# Substitutions in a nanobody against ribosomal protein uS9c

The target is the small ribosomal subunit protein uS9c from the diatom Thalassiosira pseudonana.

Target sequence: MNTVFQKDKIGIGKRKRAVARVFLVPGTGTITINKVSGEKYLQYNTNYLNAIKAPLEKLNLTNQFDIVAIVRGGGLTGQTDSIKLGVARLLCKMEHENRLVLKPFGFLSRDARIKERKKYGLRKARKASQYSKR

The starting binder, a 117-residue nanobody: QVQLQESGGGLVQPGGSLRLSCAASGSIFGINRMGWYRQAPGKQRELVAAIYGTGATLYADSVKGRFTISRDNAKNTVYLQMNSLKPEDTAVYYCTARRIAADVRYWGQGTQVTVSS

Backbone model:
Amino acid sequence: MNTVFQKDKIGIGKRKRAVARVFLVPGTGTITINKVSGEKYLQYNTNYLNAIKAPLEKLNLTNQFDIVAIVRGGGLTGQTDSIKLGVARLLCKMEHENRLVLKPFGFLSRDARIKERKKYGLRKARKASQYSKR
Amino acid sequence: QVQLQESGGGLVQPGGSLRLSCAASGSIFGINRMGWYRQAPGKQRELVAAIYGTGATLYADSVKGRFTISRDNAKNTVYLQMNSLKPEDTAVYYCTARRIAADVRYWGQGTQVTVSS
């Protein structure tokens, strides 16, 4: 385990009842969740594994960082989403301009009010993205 | 260890177009994005546009709709097509390459773009 220096930079993601603390360590693309391999933790579910890596892949950082996450609460779907949000937020801390790419694709959204408004068949992403006053 | 060579700058009238090129050479593995910053006299260097190796692009608000960044993988070259140029676009344009995992950024020597009557 070679996660010493980057553990001081933390991305926090919350989704439903799940809370994730995410660390990115320069590495080869491995995932560790709660001290076990991410594959085993997420029951070898490729959809969950791919979701966690998606922010890195969007920025062409695949296989350049290992993801280390400590997560609690919620179920596996909520935990996966919380880790994904934590990864995206940490990437923005590391390079502010990454926000310009990640935000339009929804990687930084945690706004539950936008989701509540969708319960009436709201035409979704277009209207939700405009809600913040413009 | 990475060399960036800009070209394509020059003098152009308002409303005109220019195309900047940036050829990368050297140890280019691990670079996750390339792009352009610009610096006008007396001002801070500012982001113009960038392209990630995935093809994802970003632009400063002041250039959206007028500038287009693109990449030729075979030539390791990034282009900035600048249309509808305005006098406020006058600046030295610097190519940049970013290796986030090593926290390193490379800069070219810059190319002058001047938009005036």

The site is largely helical and centres on two stretches of the target, E57 to F65 and M94 to F105. It mixes nonpolar residues such as L61, F65, L100 and V101 with the acidic E95 and E97. Numbering runs sequentially along each chain, without an antibody scheme.

Every structure and outcome here is computed, and none is a laboratory measurement. Each trial modifies the best design so far, called the template, and is compared with it.

## Trial 1: A to V at position 56

Binder A56, in CDR2, only grazes target K58 and V101. Under this substitution, the interface is predicted to become stronger, and the variant becomes the template.

V56 rests against target V101, and binder N32 gains a hydrogen bond to the backbone of target L59. The larger nonpolar side chain probably fills space that alanine leaves open.

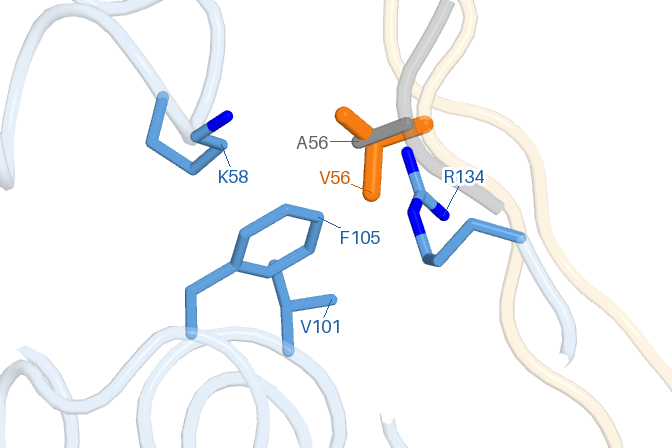
A to V at position 56 near target K58, V101 and F105, with the old side chain gray, the new one orange and target residues blue. The close-ups each come from a single predicted structure, whose polar contacts are dashed; the text follows the consensus of the predictions, so the two can differ.

## Trial 2: R to I at position 33

Binder R33, in CDR1, forms salt bridges with target E95 and E97. The predicted effect of isoleucine is much weaker binding, so the template stands.

The model finds no reliable pose. Isoleucine has neither the charge nor the reach to pair with these glutamates, which plausibly explains the loss.

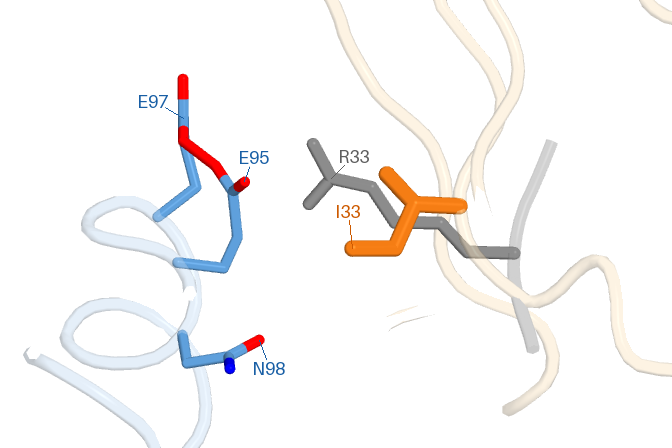
R to I at position 33, with target E95, E97 and N98.

## Trial 3: G to D at position 53

Binder G53, in CDR2, makes only marginal contact with target N60. The expected effect on affinity is detrimental, and glycine stays.

D53 hydrogen-bonds to target N60, and binder R98 and A101 gain contacts. However, binder N32 loses its hold on target L59, N60 and L61. The new side chain may displace a more useful neighbour.

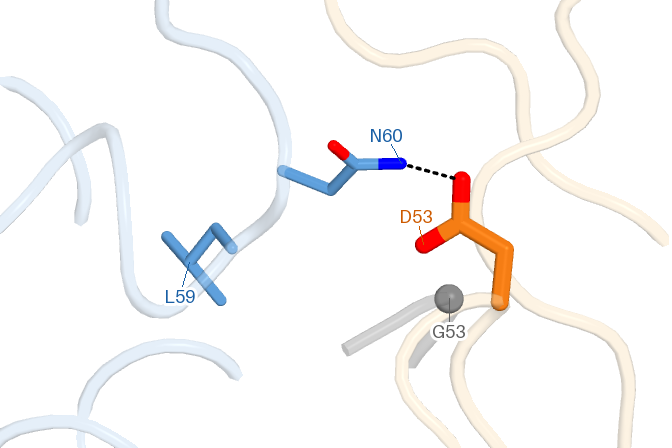
G to D at position 53, with target L59 and N60.

## Trial 4: I to T at position 100

Binder I100, in CDR3, lies against target L61, F65 and M94. With threonine, the predicted interface becomes far weaker, and the substitution is dropped.

No dependable pose emerges. A smaller side chain bearing a hydroxyl is presumably a poor partner for this hydrophobic patch.

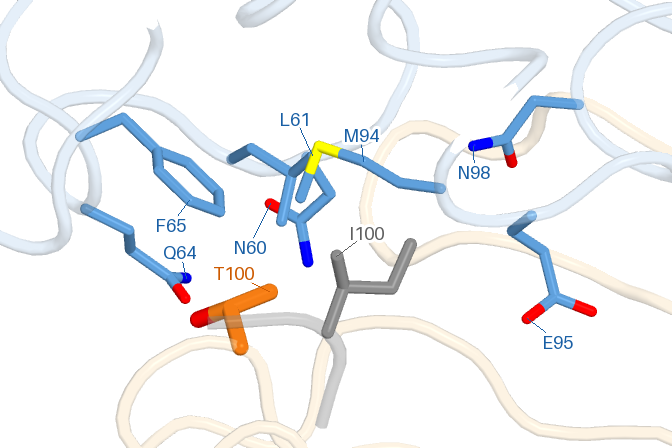
I to T at position 100, overlaid on the template's pose, with target L61, F65 and M94.

## Trial 5: I to T at position 28 and T to S at position 54

Binder I28 has no consistent target contact, while binder T54 hydrogen-bonds to the backbone of target K58 and leans on N60. The pair is expected to leave binding about the same, and the template is kept.

T28 also makes no lasting contact. S54 gives up the packing but keeps the hydrogen bond, suggesting that the hydroxyl matters more than the methyl group.

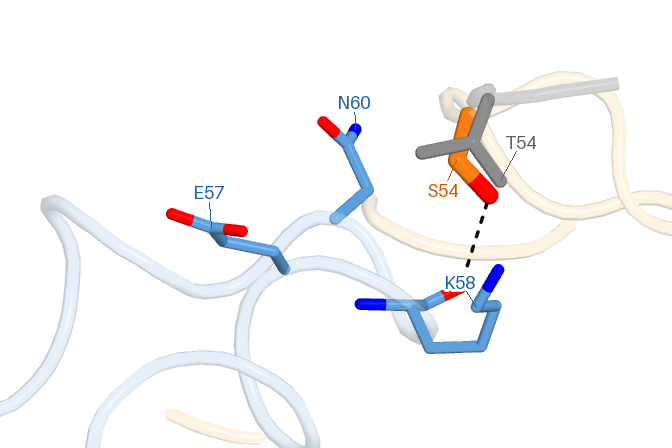
T to S at position 54, with target E57, K58 and N60.

## Trial 6: V to I at position 56 and I to F at position 100

Binder V56 contacts target V101, and binder I100 contacts target L61, F65 and M94. The expected effect on affinity is beneficial, and both substitutions enter the template.

I56 now also reaches target K58, while F100 covers target L61, F65 and E95. Binder N32 shifts its hydrogen bonding from target L59 to the N60 backbone and Q64, and binder R33 loses its salt bridge to target E97. Fuller nonpolar packing may explain the gain, but neither substitution can be credited alone.

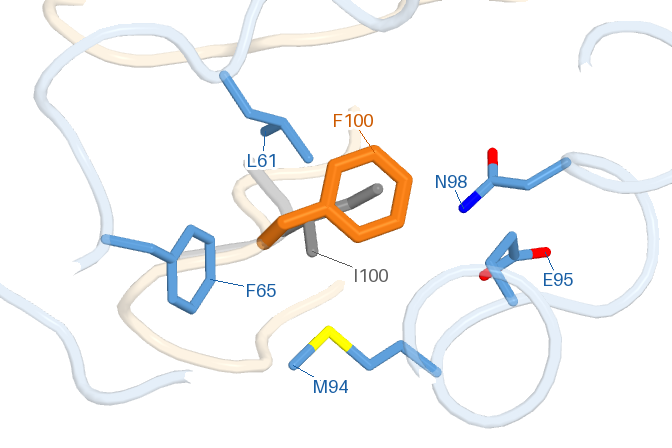
I to F at position 100, with target L61, F65, M94 and E95.

## Trial 7: L to F at position 58

Binder L58, in CDR2, nestles against target E97, L100 and V101. Under this substitution, the modelled interface becomes much weaker, so leucine remains.

The variant cannot be placed with confidence. Phenylalanine is still hydrophobic, but its rigid ring may be too bulky here.

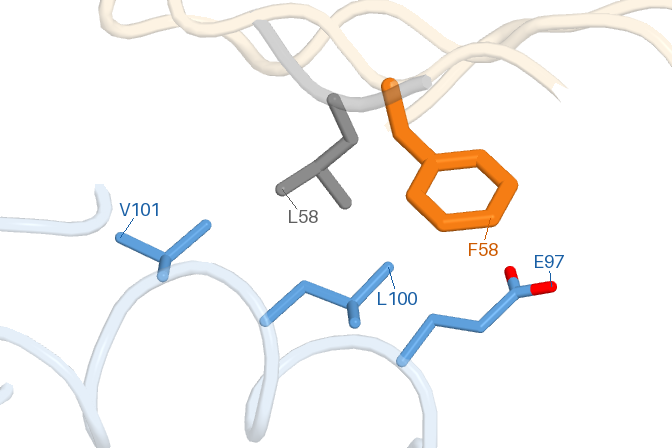
L to F at position 58, with target E97, L100 and V101.

## Trial 8: G to Q at position 53 and F to I at position 100

Binder G53 brushes target N60, and binder F100 meets target L61, F65 and E95. The computed result is far weaker binding, and neither substitution is kept.

Q53 still only skims target N60, and I100 retains L61 and F65 but not E95. Binder R33 regains its bridge to target E97, while binder N32 loses its bond to the target N60 backbone. Isoleucine served in earlier templates, which casts suspicion on glutamine, though the effects are not separated.

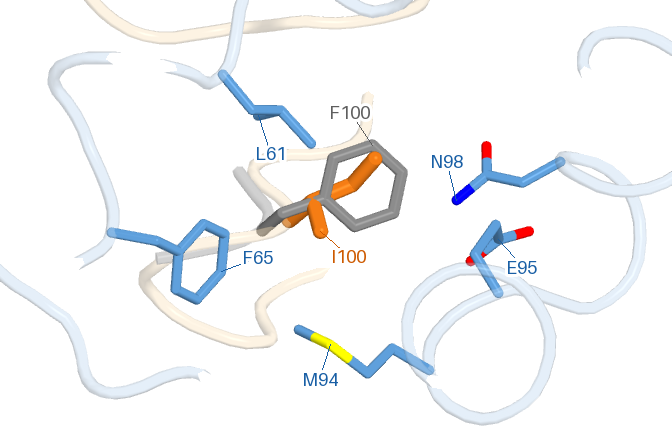
F to I at position 100, with target L61, F65 and E95.

## Trial 9: F to V at position 100

The ring of binder F100 spans target L61, F65 and E95. Valine's predicted effect on affinity is detrimental, and the template is unchanged.

V100 contacts only target L61 and F65. Binder N32 returns to the target L59 backbone, giving up its hydrogen bonds to N60 and Q64. Valine probably suits the patch chemically but covers too little of it.

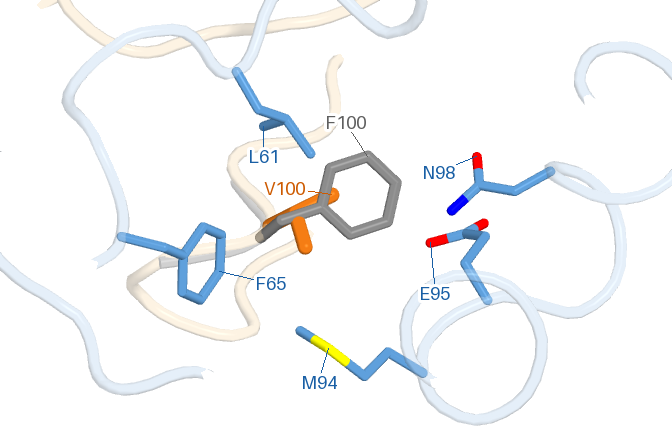
F to V at position 100, with target L61, F65 and E95.

## Trial 10: L to N at position 58

Binder L58 sits against target E97, L100 and V101. With asparagine, the interface is predicted to become far weaker, and the variant is set aside.

No convincing pose is found. Asparagine is close to leucine in size, so its polar amide is the likely mismatch beside nonpolar residues.

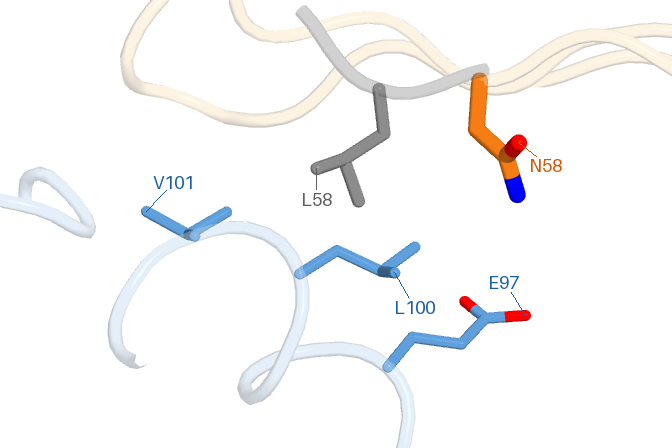
L to N at position 58, with target E97, L100 and V101.

## Trial 11: R to H at position 33

In this template, binder R33 lies along target E95 and forms a salt bridge with it. Histidine is predicted to make binding much weaker, so arginine stays.

H33 hardly reaches target E95, and binder N32 loses its bond to the target N60 backbone. Shorter and mostly uncharged at neutral pH, histidine appears unable to replace the ion pair.

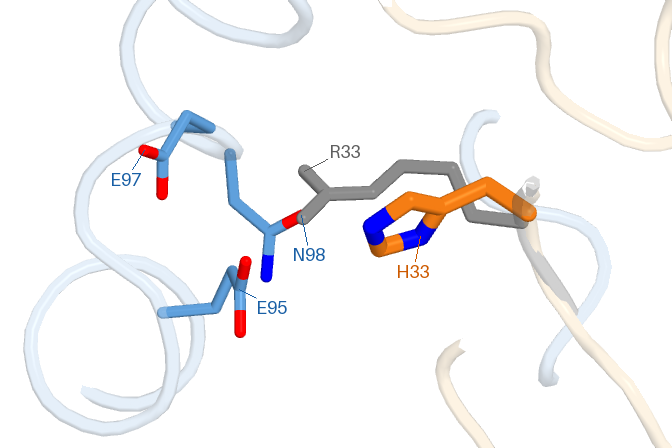
R to H at position 33, with target E95, E97 and N98.

## Trial 12: L to I at position 58

Binder L58 contacts target E97, L100 and V101. The computed effect on affinity is beneficial, and I58 joins the template.

I58 touches only target L100, while binder N32 adds a hydrogen bond from its own backbone to target N60. The narrower contact does not itself explain the gain. Isoleucine's different branching may let the neighbouring loops settle better.

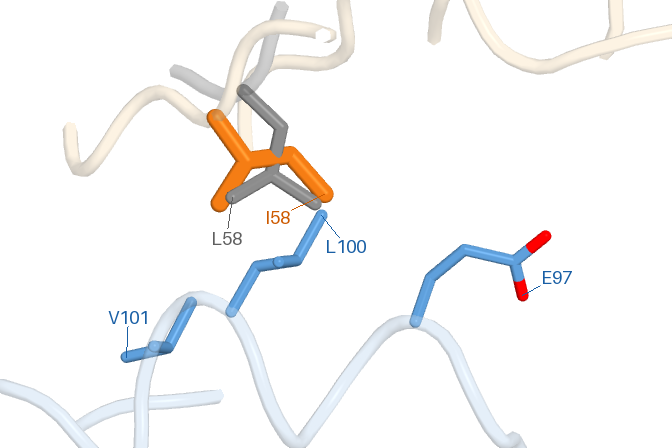
L to I at position 58, with target E97, L100 and V101.

## Trial 13: R to Y at position 33 and F to K at position 100

Binder R33 pairs with target E95, and binder F100 lies over target L61, F65 and E95. Under these substitutions, the predicted interface becomes far weaker, and both are discarded.

The model yields no trustworthy pose. Tyrosine removes a charge beside a glutamate, and lysine brings one to a hydrophobic patch. Either could be responsible.

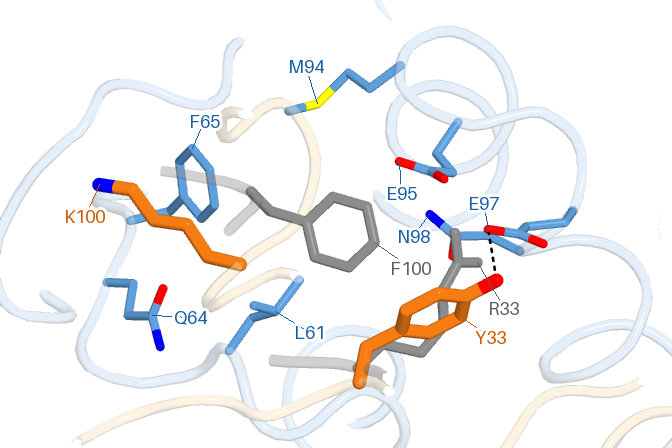
R to Y at position 33 and F to K at position 100, with target L61, F65, E95 and E97.

## Trial 14: T to R at position 54

Binder T54 hydrogen-bonds to the backbone of target K58 and touches N60. The expected effect of arginine is much weaker binding, and threonine is retained.

The pose becomes uncertain. Arginine lacks the short-range hydroxyl that threonine and serine share, and its bulk and charge may sit badly near target K58.

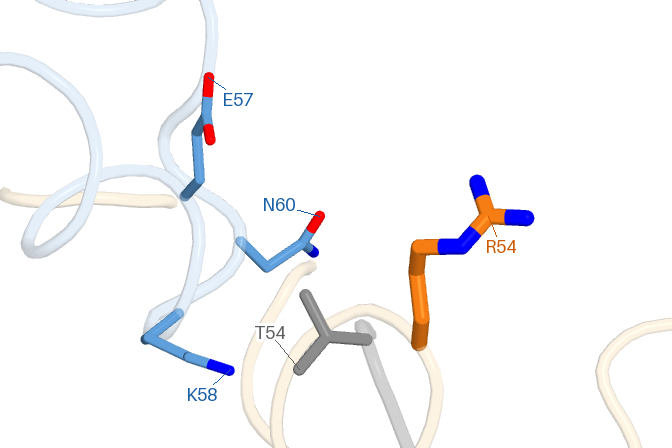
T to R at position 54, overlaid on the template's pose, with target E57, K58 and N60.

## Trial 15: R to T at position 33

Binder R33 holds a salt bridge with target E95. Threonine's expected effect on affinity is detrimental, so the template stands.

T33 only grazes target E97, and binder N32 and T54 lose their hydrogen bonds to target N60 and K58, respectively. New contacts appear, including salt bridges from binder D103 to target K9 and from binder R105 to target E97. This rearrangement may partly offset the missing arginine.

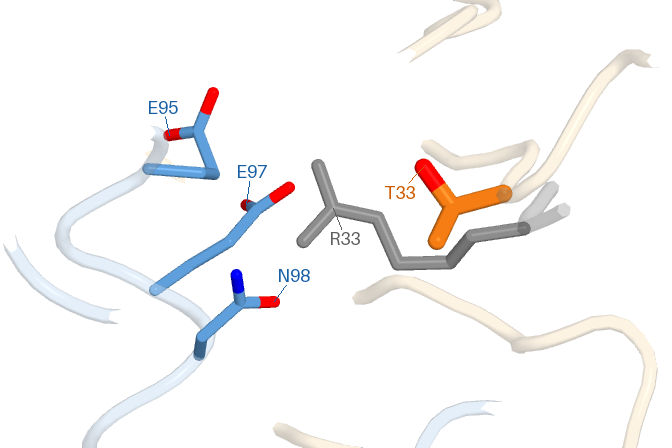
R to T at position 33, with target E95, E97 and N98.

## Trial 16: D to T at position 103

Binder D103, in CDR3, has no persistent contact with the target. With threonine, the modelled interface becomes much weaker, and aspartate is kept.

No reliable pose results, and the template's contacts do not explain why. Aspartate might help shape CDR3, but that is conjecture.

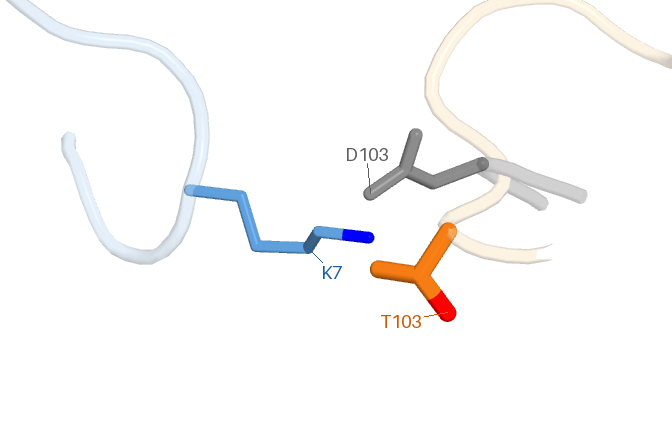
D to T at position 103, overlaid on the template's pose, with target K7.

## The final design

The best design is the template from trial 12, carrying A to I at position 56, L to I at position 58 and I to F at position 100. Its interface is modelled with confidence, and its predicted binding is far stronger than the starting design's.

Final sequence: QVQLQESGGGLVQPGGSLRLSCAASGSIFGINRMGWYRQAPGKQRELVAAIYGTGITIYADSVKGRFTISRDNAKNTVYLQMNSLKPEDTAVYYCTARRFAADVRYWGQGTQVTVSS

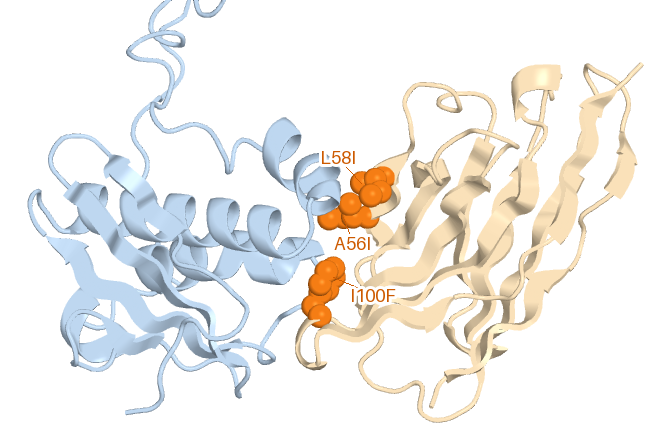
The final complex, with the target pale blue, the binder pale orange and side chains that differ from the start as orange spheres.

## What this target wants from a binder

The predictions favor nonpolar side chains on two patches. Target L61 and F65 suit a large hydrophobic residue at binder position 100, where phenylalanine fares better than valine and threonine fares poorly. Around target L100 and V101, the favored design has isoleucine at binder positions 56 and 58, with I56 also reaching target K58 and F105. An aromatic ring or a polar amide at position 58 is disfavored.

Target E95 calls for positive charge, supplied by binder R33, R98 and R105. Only R33 is varied, and every variant lacking it is predicted to bind more weakly.

Along target K58 to Q64, the predictions favor compact residues: a small hydroxyl side chain at binder position 54, and glycine at 53, which may leave binder N32 room to hydrogen-bond. Binder Y37, L47 and Y52 also contact the target but remain untested. Finally, the models argue for keeping binder D103, since a residue without a steady contact is not necessarily free to change.